Mutating a minibinder against a WOR-3 cytoplasmic protein

The target was a cytoplasmic protein from a candidate division WOR-3 bacterium, possibly a single domain of it.

Target sequence: MKKVALFTFNTDPVAFAHALLNAIEMRAKGWDAKVVIEGDSVKFVSLLRNETKPFADVWRRARDTGAIDCVCKACARKAGVEPAAIEQDLMLCSEMNGHPSMARFMEQGYEVVVV

Starting minibinder: NLQKLTPEQKKEQIEKKILQMAFHIAFFEDQSEQTKNEYKKGEISKEEKDEILKELLIELIQKYEQFKKDIKKILNN

This is the structural model for those sequences.
């Protein structure tokens, strides 16, 4: 069984949407695939609540399929998007000085992909 | 000329920067609307609203300044 953790940092909405689409596909194949949202990409958590925005439907699908593992707590706090993450029932990860740990995923057998 | 960009490569890089800048503008609008709504609901004070909007604008201006530098670098390649 493949285990993949997709870490997003990119502010390109197409790149963000493709990370989500790949995670959805990987999970449909029965893989343990997760998306970890970091850096400035945490801003998409707030922005894509608006269904009129490009890729808002992809964001909704990713949430509904359980593909989103967590949102970086420190990054979300800095960007002011913690309320948006909580509103959408998303986990806020802070295990490594307020940030998600790639090393922890690697130790758990995940292939880490940075987007 | 190992670092020379073709005209098509310059166009692609510029388009990518424009999309990134559009993203920052959209986020500024999103957060500004959220902040104004929180004030209307009584969840924050006028002073808190004004400070948050100021910080959002400063961040947007910083992104715009970086965008200008990036475009200039691409065009001068």

All structures and changes in binding described here were predicted by a computational model, and none was measured.

Round one combined Phe23Ser and Gln31Ile on the binder's first helix. Phe23 had rested against the target's Thr11, Lys43, Phe44 and Leu47, while Gln31 had hydrogen-bonded to its Ser46. The variant ranked far below the starting design, which remained the baseline. No reliable binding pose emerged. Losing either the aromatic ring or the polar amide could have been responsible.

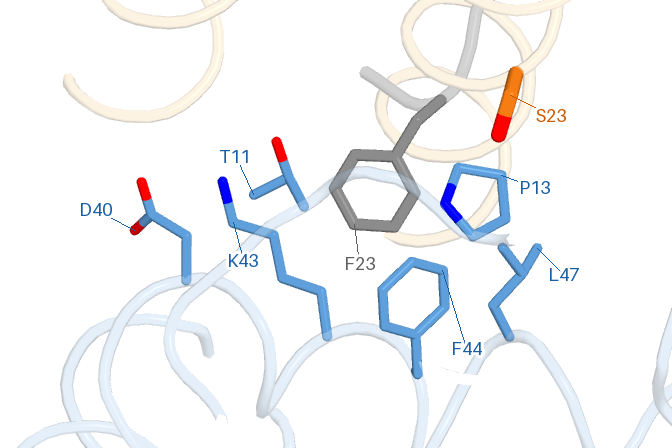
Phe23Ser near Thr11, Lys43, Phe44 and Leu47, with the old side chain gray, the new one orange and target residues blue. Throughout, dashed lines are the polar contacts of just the one model drawn; only those that persist from model to model count as bonds in the text.

Round two made the mutation Asp30Glu. The aspartate had formed a hydrogen bond with the target's Ser46 and a salt bridge with Arg49, and had touched Leu47. This change was predicted to stabilize the complex and became the baseline. Glutamate kept both polar interactions but left Leu47, while the binder's Phe23 shifted from Thr11 and Lys43 toward Pro13 and Leu48. The extra methylene may have let the helix settle differently while its carboxylate stayed anchored.

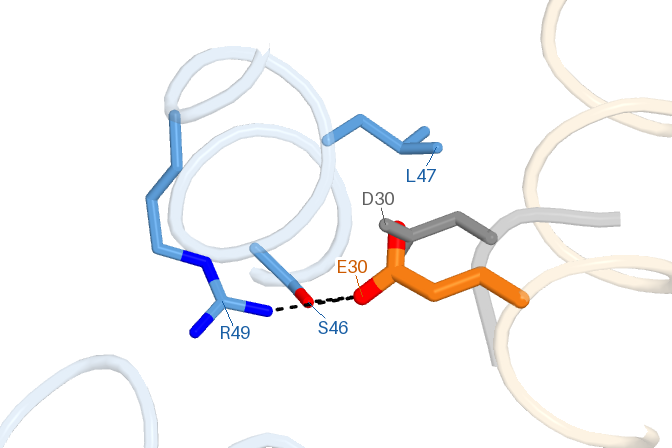
Asp30Glu with the target's Ser46, Leu47 and Arg49.

In round three, His24Glu replaced a histidine that lay against the target's Thr11. Predicted affinity was higher, and the mutation was carried forward. Glu24 stayed against Thr11, hydrogen-bonded to it and formed a salt bridge with the target's Lys43. A carboxylate probably suited this spot because it could serve both a hydroxyl and a positive amine.

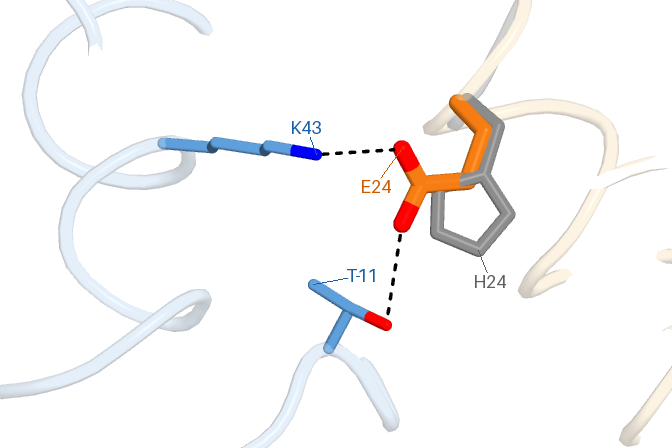
His24Glu with the target's Thr11 and Lys43.

Round four tried Ala26Met, where the alanine only grazed the target's Leu47 and Lys53. The ranking was essentially unchanged, so alanine stayed. Methionine reached Lys53, but the binder's Gln20 lost contacts with Thr11 and Pro13, and Phe23 came off Leu47. Gains and losses may have cancelled.

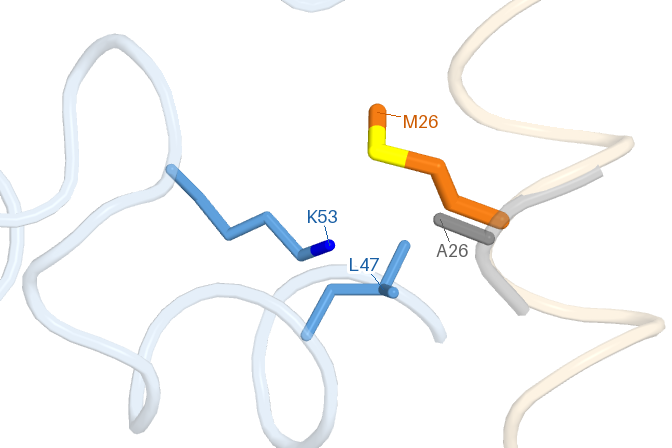
Ala26Met with the target's Leu47 and Lys53.

Round five paired Phe23Trp with Lys54Glu. Phe23 now sat among the target's Pro13, Phe44, Leu47, Leu48 and Pro54, whereas the binder's Lys54, on its second helix, had no lasting contact with the target. The pair was computed to be favorable, and both mutations entered the baseline. Tryptophan kept the ring's partners and added Lys53, while Glu54 stayed clear of the interface. The binder's Glu24 also settled against Lys43 and Glu30 against Leu47, although Gln20 lost some contacts. Fuller coverage of a hydrophobic patch by the larger ring was a plausible explanation, but neither mutation was tested alone.

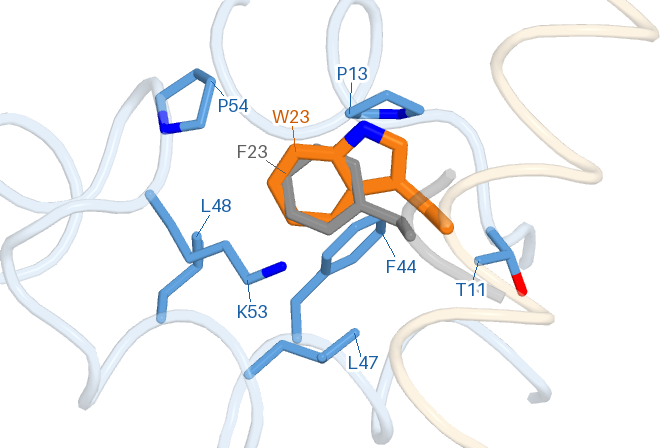
Phe23Trp among the target's Pro13, Phe44, Leu47, Leu48, Lys53 and Pro54.

Round six reversed a charge with Glu24Lys. The glutamate had engaged the target's Thr11 and Lys43, while lying near the similarly charged Asp40. The mutation was predicted to destabilize the complex severely and was dropped. The model could not place this binder with confidence. Lysine might have paired with Asp40, but trading the salt bridge to Lys43 for repulsion probably mattered more.

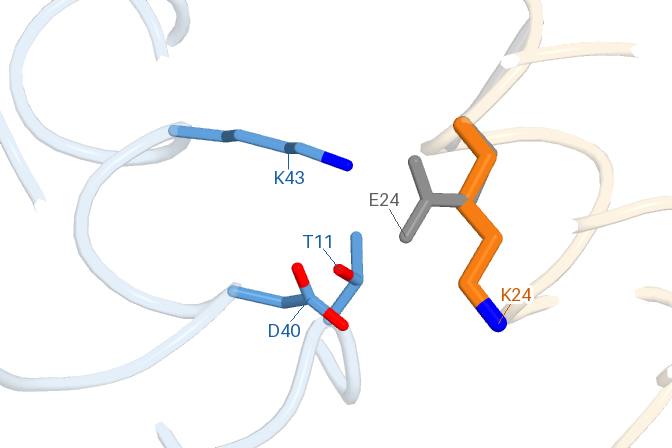
Glu24Lys overlaid on the baseline pose, with the target's Thr11, Asp40 and Lys43.

Round seven introduced Ala22Ser at a binder position with no persistent target contact. It ranked about level with the baseline and was not kept. Serine found no partner either, consistent with a position outside the interface.

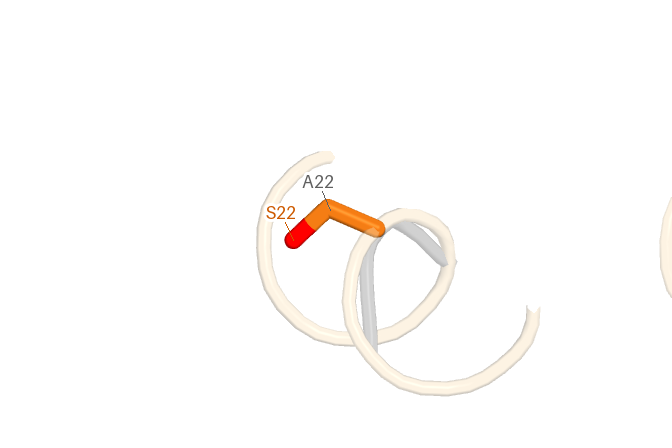
Ala22Ser, with no target residue near enough to be drawn.

In round eight, Glu30Ile replaced the side chain that bonded to the target's Ser46 and Arg49 and leaned on Leu47. Predicted affinity fell sharply, and glutamate was retained. There was no dependable pose to inspect. Isoleucine can form neither a side-chain hydrogen bond nor a salt bridge, so any packing it offered Leu47 was presumably poor compensation.

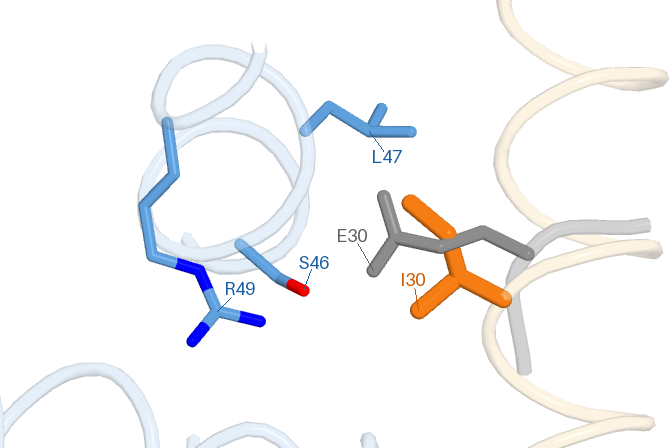
Glu30Ile with the target's Ser46, Leu47 and Arg49.

Round nine returned to Ala26Met, now in the baseline containing Trp23, where the alanine still only brushed the target's Leu47 and Lys53. The change was computed to be roughly neutral and was set aside. Methionine again lay against Lys53, this time without disturbing other contacts, which suggested that touching this flexible lysine was worth little in itself.

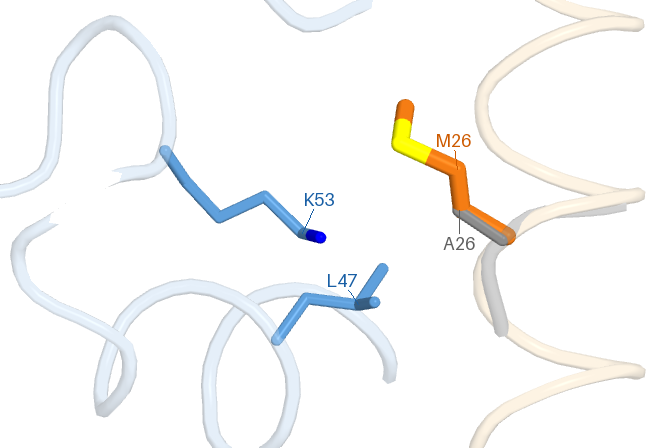
Ala26Met beside the target's Leu47 and Lys53.

Round ten combined Trp23Ser and Ala26Leu. The tryptophan had covered the target's hydrophobic patch around Phe44, and the alanine had skimmed Leu47 and Lys53. This variant ranked far worse, leaving the baseline in place. Its pose was too uncertain to interpret. Since position 26 had tolerated methionine, loss of the large ring was the likelier cause, though a branched leucine could also have interfered.

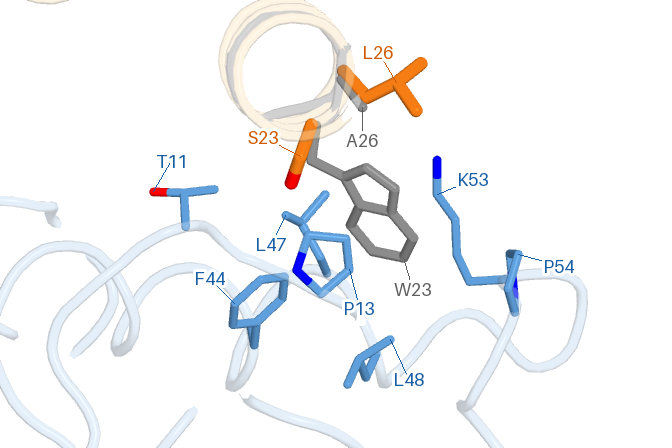
Trp23Ser and Ala26Leu overlaid on the baseline pose, near the target's Pro13, Phe44, Leu47, Leu48, Lys53 and Pro54.

Round eleven joined Ala26Met to Glu65Lys. Ala26 had only faint contact with the target's Leu47 and Lys53, and Glu65, on the binder's second helix, had no regular partner there. Predicted affinity hardly moved, and neither mutation was adopted. Met26 met Lys53 as before, Lys65 did not engage the target, and the binder's Glu30 lost its packing against Ser46. The charge reversal was probably tolerated because it lay outside the interface.

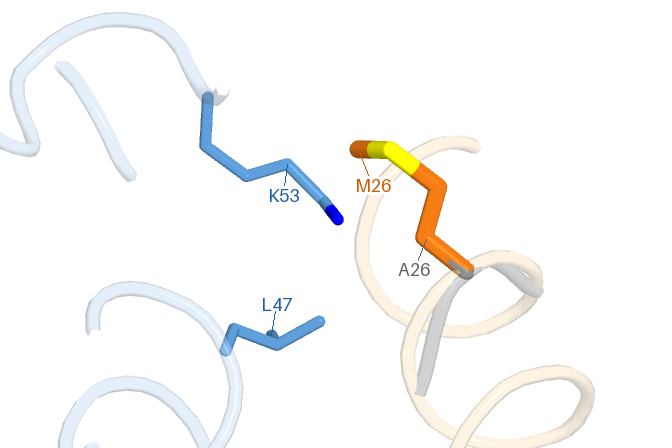
Ala26Met next to the target's Leu47 and Lys53.

Round twelve brought together Gln20Asn and Ala22Ser. Gln20 had lain against the target's Thr11 and Asp12 and hydrogen-bonded to the latter, while Ala22 had no stable contact. The combination was computed to be strongly unfavorable and was discarded. Asn20 only skimmed Thr11, Asp12 and Pro13, and Ser22 remained out of contact. The binder's Glu24 also lost its packing against Lys43, as did Glu30 against Leu47. Because Ala22Ser alone had been neutral, the likely cause was asparagine, an amide apparently too short to hold this target loop.

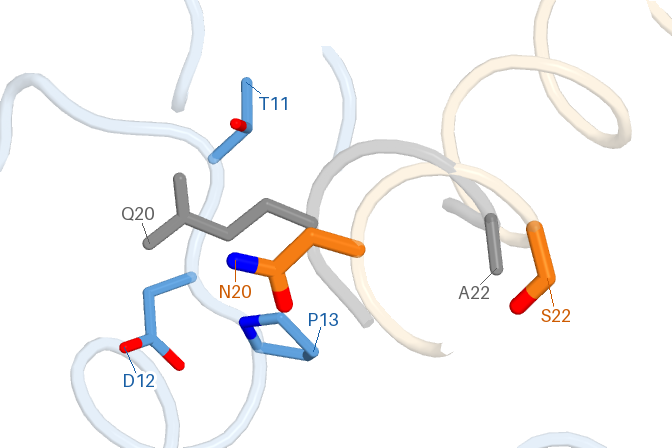
Gln20Asn and Ala22Ser, with the target's Thr11, Asp12 and Pro13.

Round thirteen tested Phe27Trp, at a ring that contacted the target's Lys43, Leu47, Ala79 and Val81. The variant ranked much lower, so phenylalanine stayed. Tryptophan touched the same residues, but the binder's Gln20 lost packing against Thr11, and Glu24 against Lys43. The bulkier ring may have nudged the helix outward, although these modest contact changes did not fully explain so large a drop.

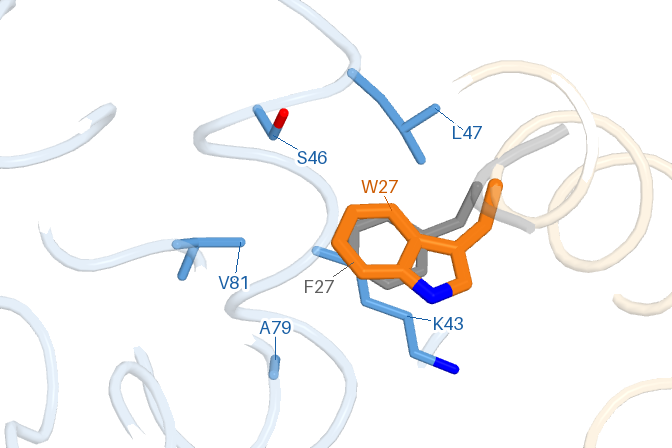
Phe27Trp among the target's Lys43, Leu47, Ala79 and Val81.

Round fourteen made Phe27Ala and Glu30Arg together. Phe27 had occupied the site between the target's Lys43, Leu47, Ala79 and Val81, and Glu30 had bonded to Ser46 and Arg49. The pair was predicted to destabilize the complex greatly and was rejected. No trustworthy pose was found. Alanine would have vacated a packing site, and arginine would have put a positive charge beside Arg49, but their effects could not be separated.

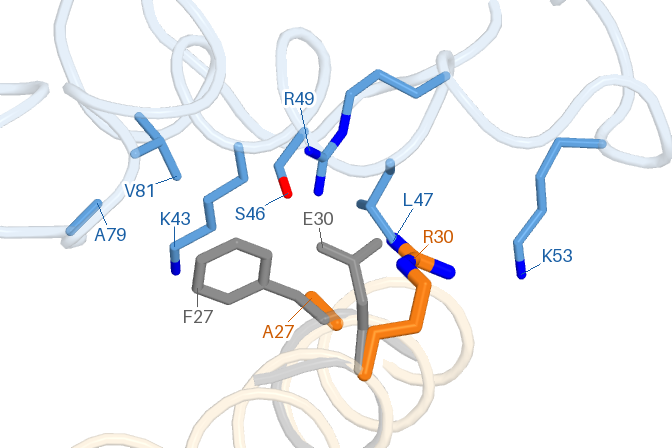
Phe27Ala and Glu30Arg overlaid on the baseline pose, near the target's Lys43, Ser46, Leu47, Arg49, Ala79 and Val81.

In round fifteen, Trp23Leu replaced the ring spanning the target's Pro13, Phe44, Leu47, Leu48, Lys53 and Pro54. Predicted affinity was far lower, and tryptophan remained. Leucine reached only Pro13 and Phe44, and the binder's Gln20 and Glu24 lost packing against the Thr11 loop. Hydrophobicity alone seemed insufficient, as the patch appeared to need the breadth of an aromatic ring.

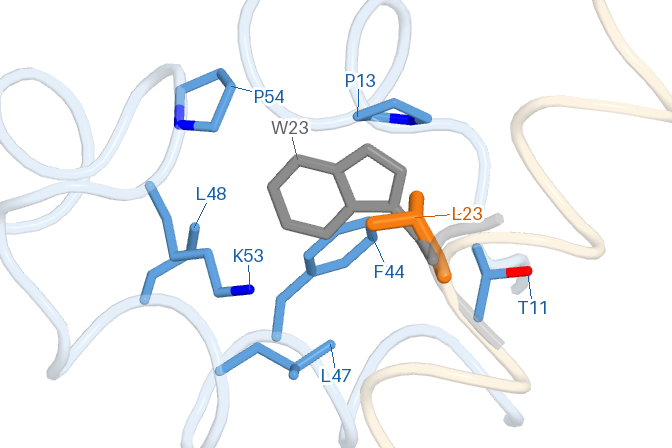
Trp23Leu among the target's Pro13, Phe44, Leu47, Leu48, Lys53 and Pro54.

Round sixteen tried Glu30Asp, shortening the acid that contacted the target's Ser46, Leu47 and Arg49. It ranked worse, and the baseline kept glutamate. Aspartate held the Ser46 hydrogen bond but lost the packing and the salt bridge, while the binder's Gln34 picked up a hydrogen bond to Arg49. Aspartate had reached Arg49 in the starting design, so glutamate's advantage was probably in making that bridge while the rest of the helix sat well.

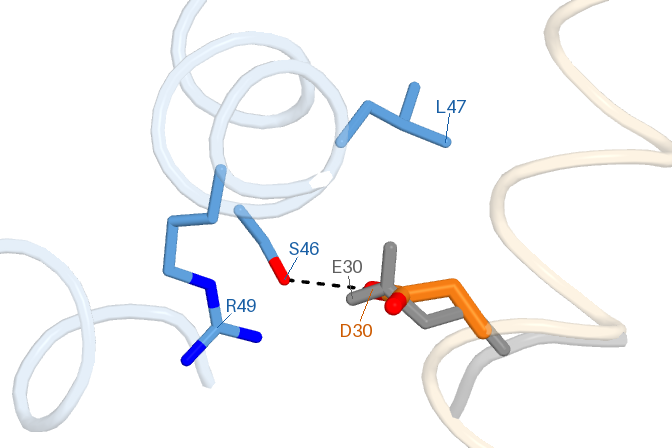
Glu30Asp with the target's Ser46, Leu47 and Arg49.

The best design overall was the baseline from round five, carrying Phe23Trp, His24Glu, Asp30Glu and Lys54Glu. It ranked far above the starting design, with a confidently predicted interface.

Final sequence: NLQKLTPEQKKEQIEKKILQMAWEIAFFEEQSEQTKNEYKKGEISKEEKDEILEELLIELIQKYEQFKKDIKKILNN

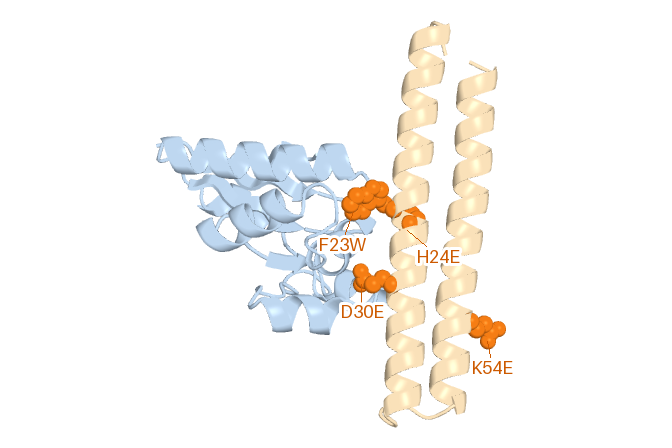
The final complex, with the target pale blue, the binder pale orange and side chains that differ from the start as orange spheres.

For this target, the predictions favored a helix with aromatic residues flanked by polar anchors. Binder position 23 did best with a broad ring, tryptophan in the final design, over the target's patch around Phe44 and Leu47, while position 27 preferred phenylalanine to tryptophan beside Ala79 and Val81. Glutamate was favored at 24, for the target's Thr11 and Lys43, and at 30, for Ser46 and Arg49. Glutamine at 20 appeared to supply the reach needed for Asp12.

The modelled interface also drew on binder residues never varied alone: Lys16 paired with the target's Asp12, Leu19 with Pro13, Gln31 with Ser46, Glu59 with Lys43 and Lys63 with Asp40. The predictions argued against smaller side chains at 20 or 23, extra bulk at 27, a positive charge at 24 and loss of the long acid at 30. The changes tried at 22, 26 and 65 brought no computed gain.